# Tuning a nanobody against a CENP-V/GFA domain protein

The target was a CENP-V/GFA domain-containing protein from Coleophoma, possibly a single domain of it, and the binder was a 114-residue nanobody.

Target sequence: MASVNGACNCGAVQISIPEADFPKESLLCHCLNCKASGSALASLNLVIPASSVKMEKGQPKKYLETEGASGKPLDRWFCGDCGSPCFSISSAMPEISFVKSGLFMKEFKKTGRTMPAPAKEGWWRNHEEWEKSVGRNVVE

Starting nanobody: QVQLQESGGGLVQAGGSLRLSCAASGSDLSFNPMGWYRQAPGKQREFVAISFVGVTVYAGSVKGRFTISRDNAKNTVYLQMNSLEPEDTAVYYCNVYRGGTHYWGQGTQVTVSA

Backbone model:
């Protein structure tokens, strides 16, 4: 079965996801912790069964977030060498991994594959006045 | 604020099928995780299935036999249970996760006789 490969910026953390479990759409999150952890306007998340995320190389480092928008503990995993965000798992839904699309962007640009477009933007109320939404559905 | 009502439970012989339904009231839940958990007497509540933005995940013990689906227009989630075994006997609870809170229904009893 074909797999989709992703890697952090430095290559020390590499994952694969079965093609059958790779989503057709993504989610944007504008919560303040996503903005802080990625130094970005939003995080672009691929919602994937946690059991489908296979570690091919390396081990990301974990940050336990207890002061997030949801109020539930969230494990944010990132490369300890380069800082690339990798994925997050909420204690409220440990069966789901929110995989950071950035892990796939270099490979997708190389192969001409399109990143899944966001179906939804959450926490839109945190956007800057000069931003325009790109998701099909926007939730404040 | 979210009210959940399960239905469709009952008594069935091993090898049989049941379809559970869970209707949610209050607000549009299309982009909230919804799922099913179950609790047998004397056991902890355990995960059965979850549906979230096109992704479905199943507990290993039910994979291949149970199918979760949703009708977002009706704010309703379903659990099709096939090839039922006596070990599936439990109260089945519907769940939605919204705003940092898990909301639960009252449960529906499923009893599978040998």
């Amino acid at each position: 079965m074909a797999s989709v490969n992703g890697a952090c910026n430095c290559g020390a953390v590499q994952i694969s996801i079965p093609e059958a479990d790779f989503p057709k759409e993504s989610l944007l999150c504008h919560c303040l912790n996503c903005k802080a952890s990625g130094s970005a306007l939003a995080s672009l998340n691929l919602v994937i069964p946690a059991s489908s995320v296979k570690m091919e190389k390396g081990q990301p480092k974990k940050y336990l977030e207890t002061e997030g928008a949801s109020g539930k503990p969230l494990d944010r995993w990132f490369c300890g060498d380069c800082g690339s965000p990798c994925f997050s798992i909420s204690s409220a839904m440990p069966e789901i991994s929110f995989v950071k699309s950035g892990l796939f962007m270099k490979e997708f640009k190389k192969t001409g594959r399109t990143m899944p477009a966001p179906a939804k933007e959450g926490w839109w109320r945190n956007h800057e006045e000069w931003e325009k939404s790109v998701g099909r559905n926007v939730v404040e | 604020q979210v009210q959940l009502q399960e239905s469709g439970g009952g008594l069935v012989q091993a090898g049989g099928s049941l379809r559970l339904s869970c209707a949610a009231s209050g607000s549009d839940l299309s982009f909230n995780p919804m799922g099913w958990y179950r609790q047998a007497p004397g056991k902890q509540r355990e995960f059965v299935a979850i549906s979230f933005v096109g992704v479905t995940v199943y507990a290993g013990s039910v994979k291949g036999r149970f199918t979760i689906s949703r009708d977002n227009a009706k704010n309703t989630v379903y659990l099709q249970m096939n090839s039922l075994e006596p070990e599936d006997t439990a109260v089945y609870y519907c769940n939605v996760y919204r705003g940092g809170t898990h909301y639960w229904g009252q449960g529906t009893q499923v009893t599978v006789s040998a």

Residues are numbered sequentially along each chain, not by an antibody scheme. Every structure and outcome here was computed, and nothing was measured.

The starting nanobody used all three CDR loops. CDR1 met the target's Met93, Lys120 and Asn137, while CDR3 lay against its Ala92 and Met93. CDR2 covered a largely hydrophobic patch that included the target's Val47, Pro49 and Phe98, and the binder's framework residue Phe47 rested on the target's Glu95.

## Step 1: V53L

The binder's Val53, in CDR2, packed against the target's Val47. With V53L, the nanobody was predicted to be a better binder than the starting design, and it became the best design so far.

Leu53 made only light contact with the target's Leu27, Val47 and Ala119. Its longer side chain may have suited these nonpolar neighbours, though such faint contacts do not fully explain the gain.

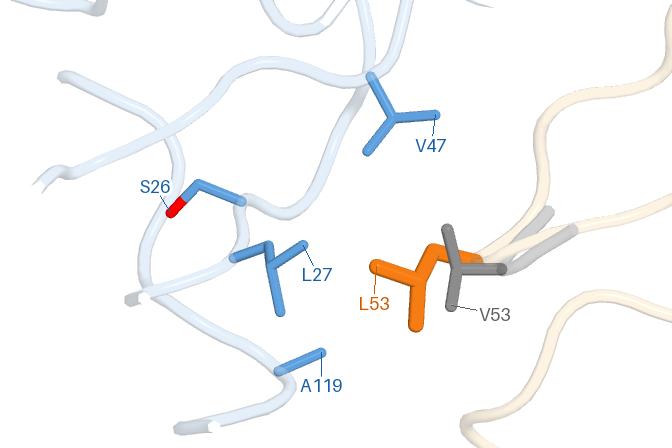
V53L beside the target's Ser26, Leu27, Val47 and Ala119, with the old side chain gray, the new one orange and target residues blue, as in the other close-ups. The close-ups each come from a single predicted structure, whose polar contacts are dashed; a bond that most other predictions lack is treated as absent in the text.

## Step 2: F31W + F52V + G100E

In the best design so far, Phe31 of CDR1 lay against the target's Ala119, Lys120, Arg136 and Asn137, and its backbone hydrogen-bonded to Lys120. Phe52 of CDR2 packed on the target's Val47 and Phe98, and Gly100 of CDR3 grazed its Ser70 and Lys72. The variant performed far worse in the prediction and was dropped.

Trp31 only brushed Lys120, without the hydrogen bond, and Val52 only brushed Val47 and Ile96. Glu100 packed on Ser70 and the binder's Leu53 settled against Leu27, but these gains probably could not offset weaker packing at both aromatic positions.

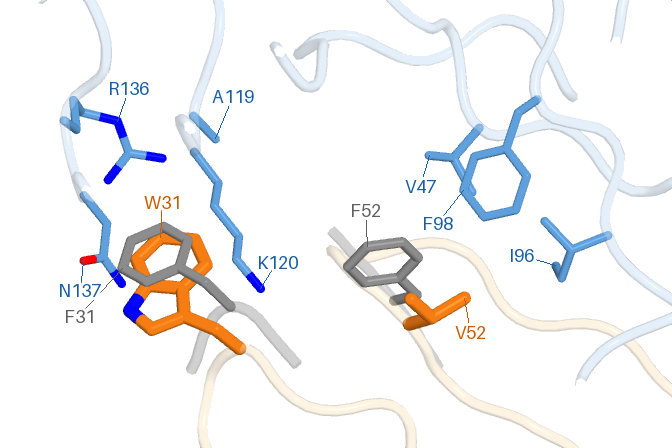
F31W and F52V, with the target's Val47, Phe98, Lys120 and Asn137 among the residues drawn.

## Step 3: V57I

Val57, in CDR2, sat on the target's Pro49. Lengthening it to isoleucine was predicted to be neutral for binding, so valine stayed.

Ile57 reached the target's Glu95 and Ile96 as well as Pro49. However, the binder's Ile50 lost contact with Met93, and its Phe52 with Phe98. The extra carbon seemed to trade packing in one place for packing in another.

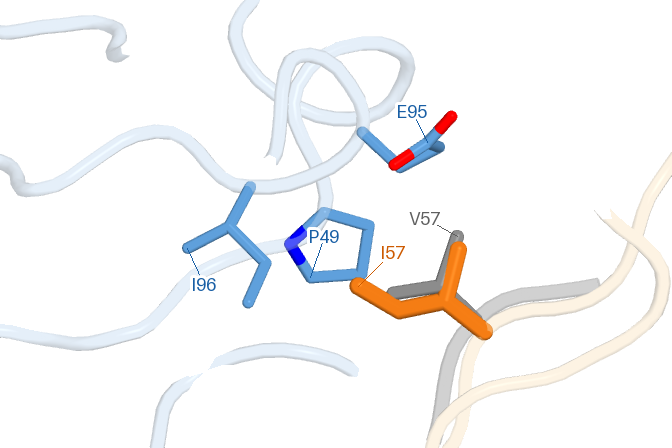
V57I with the target's Pro49, Glu95 and Ile96.

## Step 4: F52Y + G54S + G100S

Phe52 rested on the target's Val47 and Phe98, nearby Gly54 had no steady contact, and Gly100 skimmed Ser70 and Lys72. With a hydroxyl-bearing residue at each position, modelled binding held steady, and the swaps were not kept.

Tyr52 retained the ring's contacts and added Ile96. Ser54 brushed the target's Pro23, Lys24 and Glu25, and Ser100 packed on Ser70. The added contacts brought no net benefit.

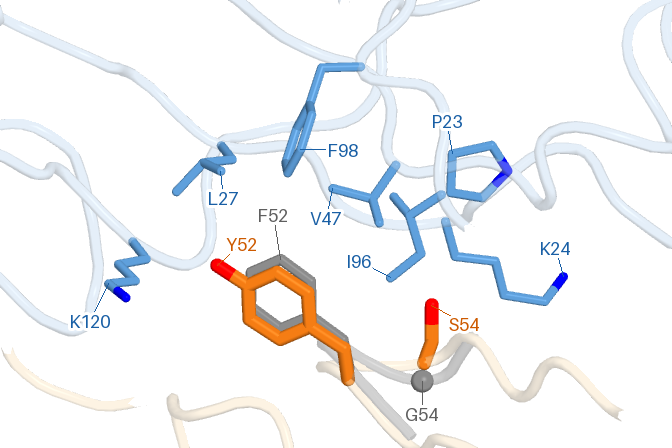
F52Y and G54S near the target's Pro23, Lys24, Val47, Ile96 and Phe98.

## Step 5: F52L

This swap replaced the ring that lay on the target's Val47 and Phe98 with a branched aliphatic chain. The result was likely a poorer binder than the best design so far, and it was set aside.

Leu52 still packed on both residues, but the backbone of the binder's Phe31 lost its hydrogen bond to Lys120. Because the swap came alone, it suggested that hydrophobicity was not enough here. A broad, flat ring may fill the patch better and help keep CDR1 seated.

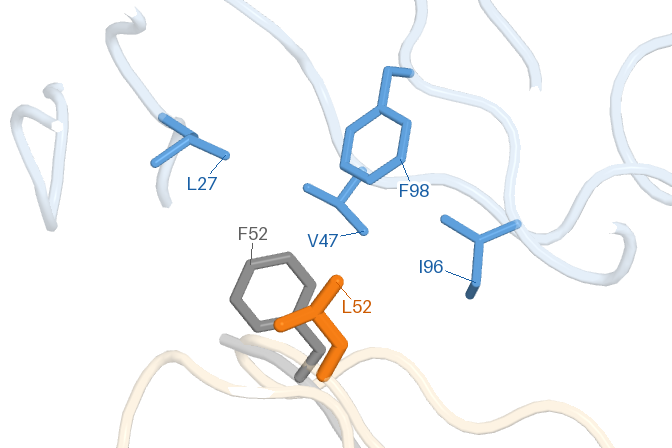
F52L with the target's Leu27, Val47, Ile96 and Phe98.

## Step 6: F31M + F52I + Y97K

Three aromatics changed together: Phe31 beside the target's Lys120, Phe52 on its Val47 and Phe98, and Tyr97 of CDR3 on its Ala92 and Met93. Predicted performance was far worse, and none of the swaps was kept.

The nanobody shifted on the target. Met31 moved to Val139, Ile52 touched the hydrophobic patch only loosely, and Lys97 stayed on Ala92 and Met93. The binder's Tyr37 gained a hydrogen bond to Glu95 and its Leu53 reached Lys120, while its Val55 left Pro49. Removing so many rings probably cost the shape fit that held the original pose.

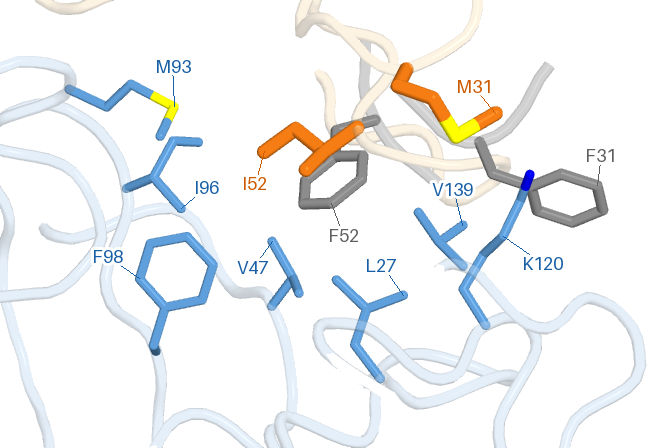
F52I and F31M, with the target's Val47, Phe98, Lys120 and Val139 among the residues drawn.

## Step 7: F31Y + V57G + Y97F

Phe31 lay among the target's Ala119, Lys120, Arg136 and Asn137, Val57 on its Pro49, and Tyr97 on its Ala92 and Met93. Together, the swaps were predicted to be strongly detrimental to binding, and they were discarded.

Tyr31 kept the backbone hydrogen bond but lost Arg136, and Phe97 kept the old partners. Gly57 had no steady contact, and the binder's Ile50 came away from Met93. Losing the valine side chain may have loosened CDR2, although no single swap could be blamed.

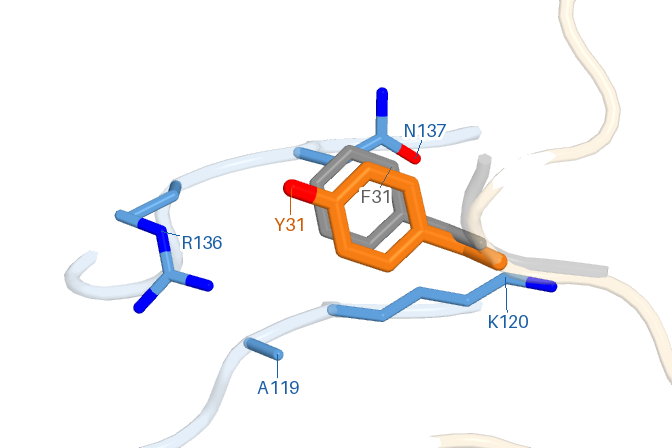
F31Y with the target's Ala119, Lys120, Arg136 and Asn137.

## Step 8: F52Y

Here the only change was a hydroxyl on Phe52, the ring against the target's Val47 and Phe98. Binding stayed level according to the model, and the best design so far was unchanged.

Tyr52 kept those contacts and again reached Ile96. Set beside F52L, this suggested that the ring mattered, while the hydroxyl was merely tolerated in this setting.

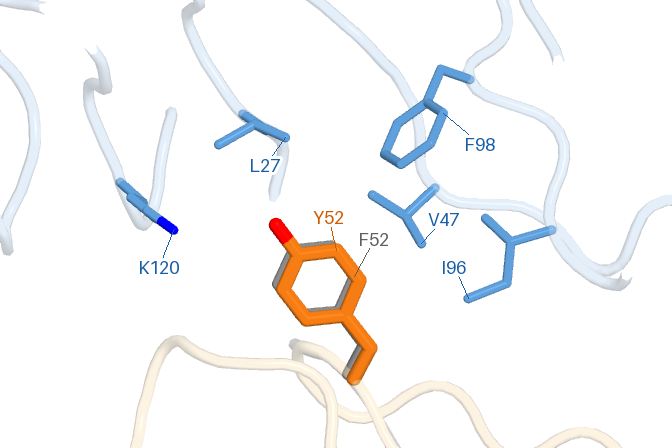
F52Y with the target's Leu27, Val47, Ile96, Phe98 and Lys120.

## Step 9: F52Y + V55S + G100S

Phe52 packed on the target's Val47 and Phe98, Val55 of CDR2 on its Val47 and Pro49, and Gly100 lightly touched its Ser70 and Lys72. The combination was predicted to be a better binder, and all three swaps joined V53L in the best design so far.

Ser55 stayed against Val47 and hydrogen-bonded to its backbone. Tyr52 now packed on Leu27, Val47, Ile96 and Phe98 and hydrogen-bonded to Lys120. Ser100 rested on Ser70, and the binder's Val57 gained Glu95.

Step 4 had included F52Y and G100S without a gain, which pointed toward Ser55. A small polar residue there may have let CDR2 settle so that the tyrosine hydroxyl found a partner. Still, V55S was never tried alone, so the credit belonged to the combination.

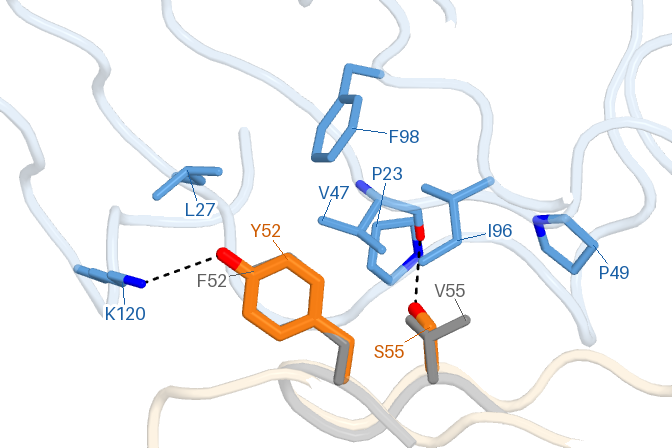
F52Y and V55S near the target's Leu27, Val47, Pro49, Phe98 and Lys120.

## Step 10: Y52E + S55P + H102Y

Each of the old residues made a hydrogen bond to the target: Tyr52 to Lys120, Ser55 to the Val47 backbone, and His102 of CDR3 to the Ala92 backbone. The variant fared far worse in the prediction and was rejected.

The model could not place it reliably, so its contacts were unknown. Plausibly, glutamate's charge suited the hydrophobic patch poorly, and proline could not donate the hydrogen bond that serine had.

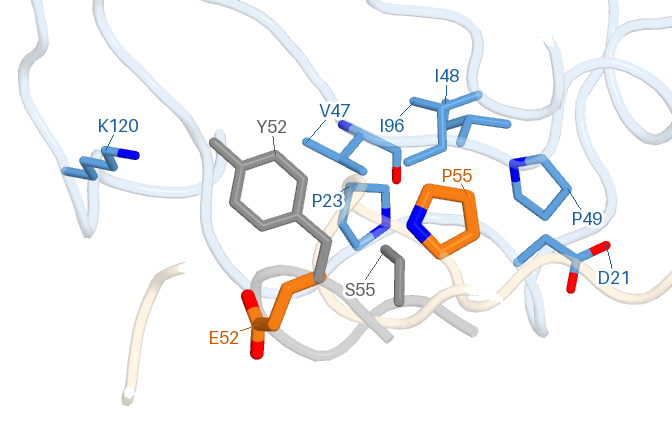
Y52E and S55P, laid onto the earlier design's pose, near the target's Val47, Pro49, Ile96 and Lys120.

## Step 11: R98F

The binder's Arg98, in CDR3, had no steady contact with the target. Replacing it with phenylalanine was predicted to be neutral, and arginine was retained.

The new ring found no partner either, which probably explained why so large a chemical change mattered so little.

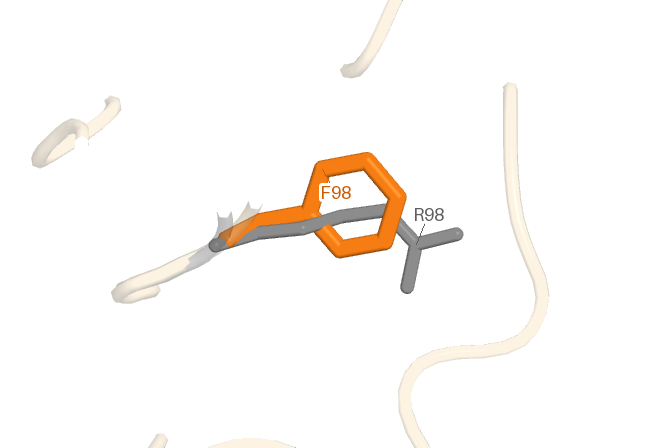
R98F, with no target residue close enough to be drawn.

## Step 12: F31L + Y52L + T56L

Phe31 lay beside the target's Lys120, Tyr52 spanned its hydrophobic patch, and Thr56 of CDR2 grazed its Pro49. With leucine at all three positions, modelled binding dropped sharply, and the variant was abandoned.

Leu31 kept the backbone hydrogen bond but lost Ala119 and Arg136. Leu52 lost Leu27 and the hydrogen bond to Lys120, while Leu56 still only grazed Pro49. As step 5 had suggested for position 52, leucine seemed a poor substitute for a ring.

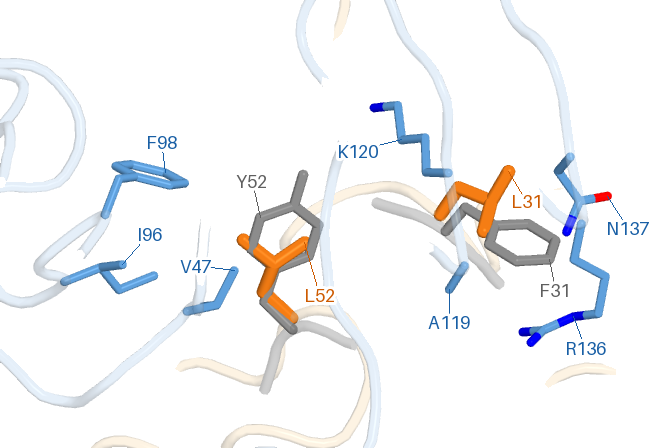
F31L and Y52L, with the target's Val47, Phe98, Ala119, Lys120 and Arg136 among the residues drawn.

## Step 13: G99R

Gly99, in CDR3, had no lasting contact with the target. The G99R nanobody was likely on par with the best design so far and did not replace it.

Even arginine's long side chain made no steady contact. Like its neighbour at 98, this position appeared to lie outside the interface.

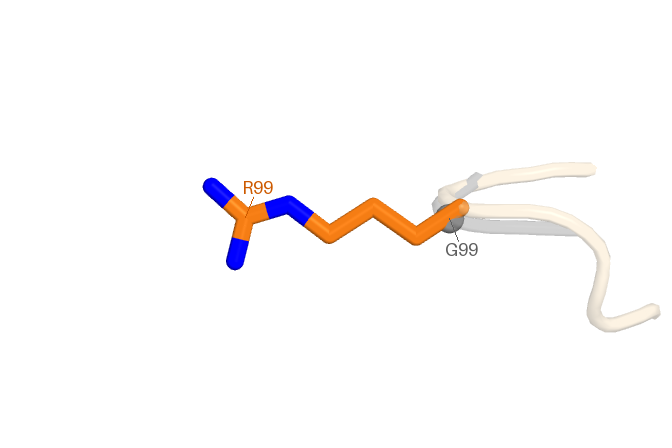
G99R, with no target residue near enough to be shown.

## Step 14: S55A + T56S + Y97F

Ser55 hydrogen-bonded to the backbone of the target's Val47, Thr56 brushed its Pro49, and Tyr97 packed on its Ala92 and Met93. The variant was predicted to perform worse and was not carried forward.

Ala55 still packed on Val47 but lacked the hydrogen bond. Ser56 and Phe97 kept their predecessors' contacts, while the binder's Phe31 lost Arg136. The missing serine hydroxyl was a plausible cause, though the other swaps may have contributed.

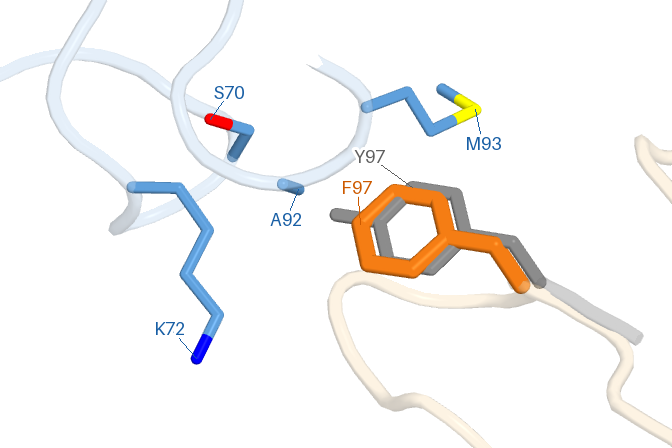
Y97F with the target's Ser70, Lys72, Ala92 and Met93.

## Step 15: S100T

Ser100 rested on the target's Ser70. Adding a methyl group was predicted to leave binding about the same, so serine stayed.

Thr100 kept that contact, and its backbone hydrogen-bonded to the target's Lys72. A bond at the rim of an interface competes with water, which may be why it added so little.

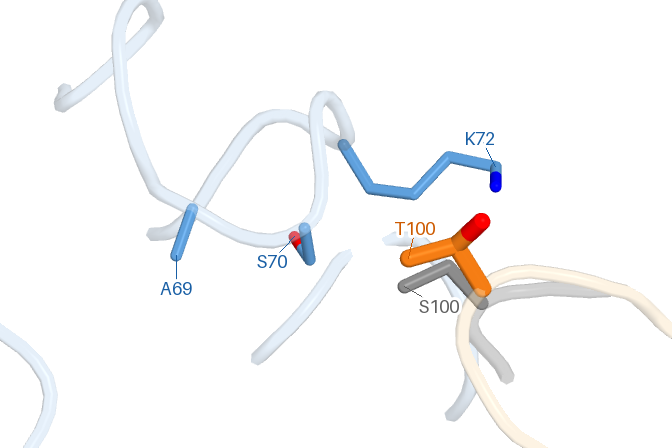
S100T with the target's Ala69, Ser70 and Lys72.

## Step 16: Y52D + T56Y + V57Y

All three swaps fell in CDR2, where Tyr52 covered the target's hydrophobic patch, Thr56 skimmed its Pro49, and Val57 packed on its Pro49 and Glu95. Computed binding fell steeply, and the swaps were dropped.

No dependable pose emerged. As in step 10, an acid had replaced the central ring, which probably disfavoured the patch. The bulky tyrosines may also have crowded Pro49.

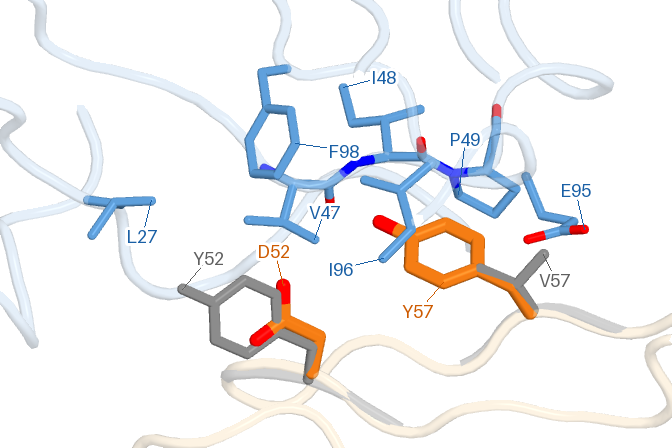
Y52D and V57Y, laid onto the earlier design's pose, near the target's Val47, Pro49, Glu95 and Phe98.

## Step 17: P33R + Y97F + S100R

Pro33 of CDR1 packed on the target's Met93, Tyr97 on its Ala92 and Met93, and Ser100 on its Ser70. This was predicted to be a far poorer binder than the best design so far, which stood.

Arg33 and Phe97 kept the old partners, and Arg100 packed on Ser70 and Trp123 and hydrogen-bonded to the Ala69 backbone. Elsewhere, Phe31 stopped packing on Lys120, Tyr52 left Leu27, and His102 lost its bond to Ala92. The swaps seemed to buy contacts at the rim while disturbing those at the core.

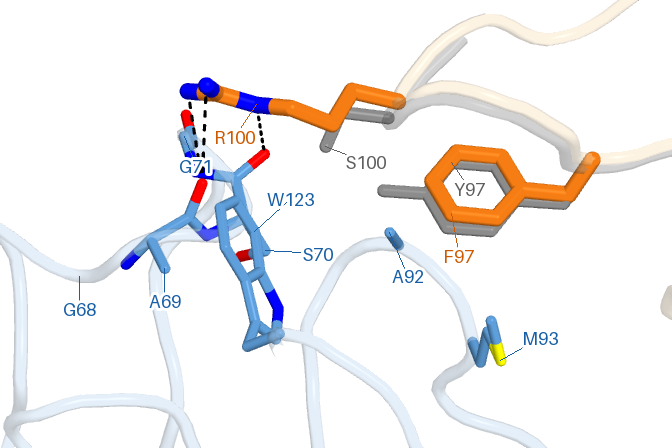
S100R and Y97F near the target's Ala69, Ser70, Ala92, Met93 and Trp123.

## The resulting design

The best design overall came from step 9 and carried F52Y + V53L + V55S + G100S. It was predicted to bind far better than the starting nanobody, with a confidently modelled interface.

Final nanobody: QVQLQESGGGLVQAGGSLRLSCAASGSDLSFNPMGWYRQAPGKQREFVAISYLGSTVYAGSVKGRFTISRDNAKNTVYLQMNSLEPEDTAVYYCNVYRGSTHYWGQGTQVTVSA

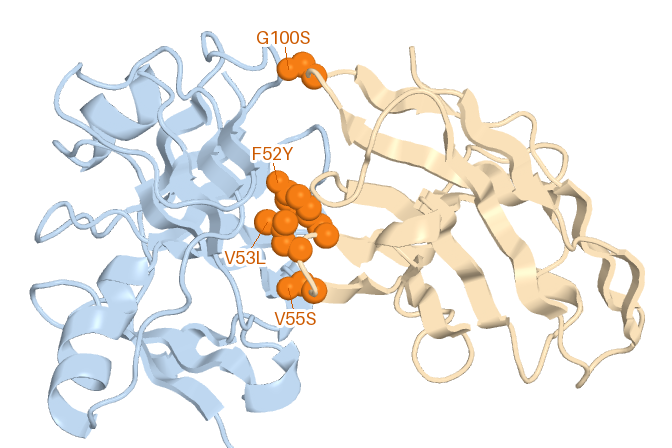
The whole final complex, with the target pale blue, the binder pale orange and the side chains that differ from the start as orange spheres.

## What this target wants from a binder

The predictions favoured an aromatic ring at binder position 52, on the patch formed by the target's Leu27, Val47, Ile96 and Phe98. Tyrosine alone matched phenylalanine, and in the best design it also hydrogen-bonded to Lys120. Around it, the predictions favoured leucine at 53, serine at 55 to bond with the Val47 backbone, and valine or isoleucine at 57 against Pro49.

The binder's Phe31 held the region around the target's Lys120, while its Pro33, Ile50, Tyr97 and His102 gathered around Ala92 and Met93. Variants that changed 31, 33, 97 or 102 were all predicted to be poorer, though always with other swaps present. Serine or threonine served at 100, and the swaps at 98 and 99 made little difference.

The predictions argued against aliphatic or acidic residues at 52, against giving up several rings at once, and against gaining peripheral contacts at the expense of the core.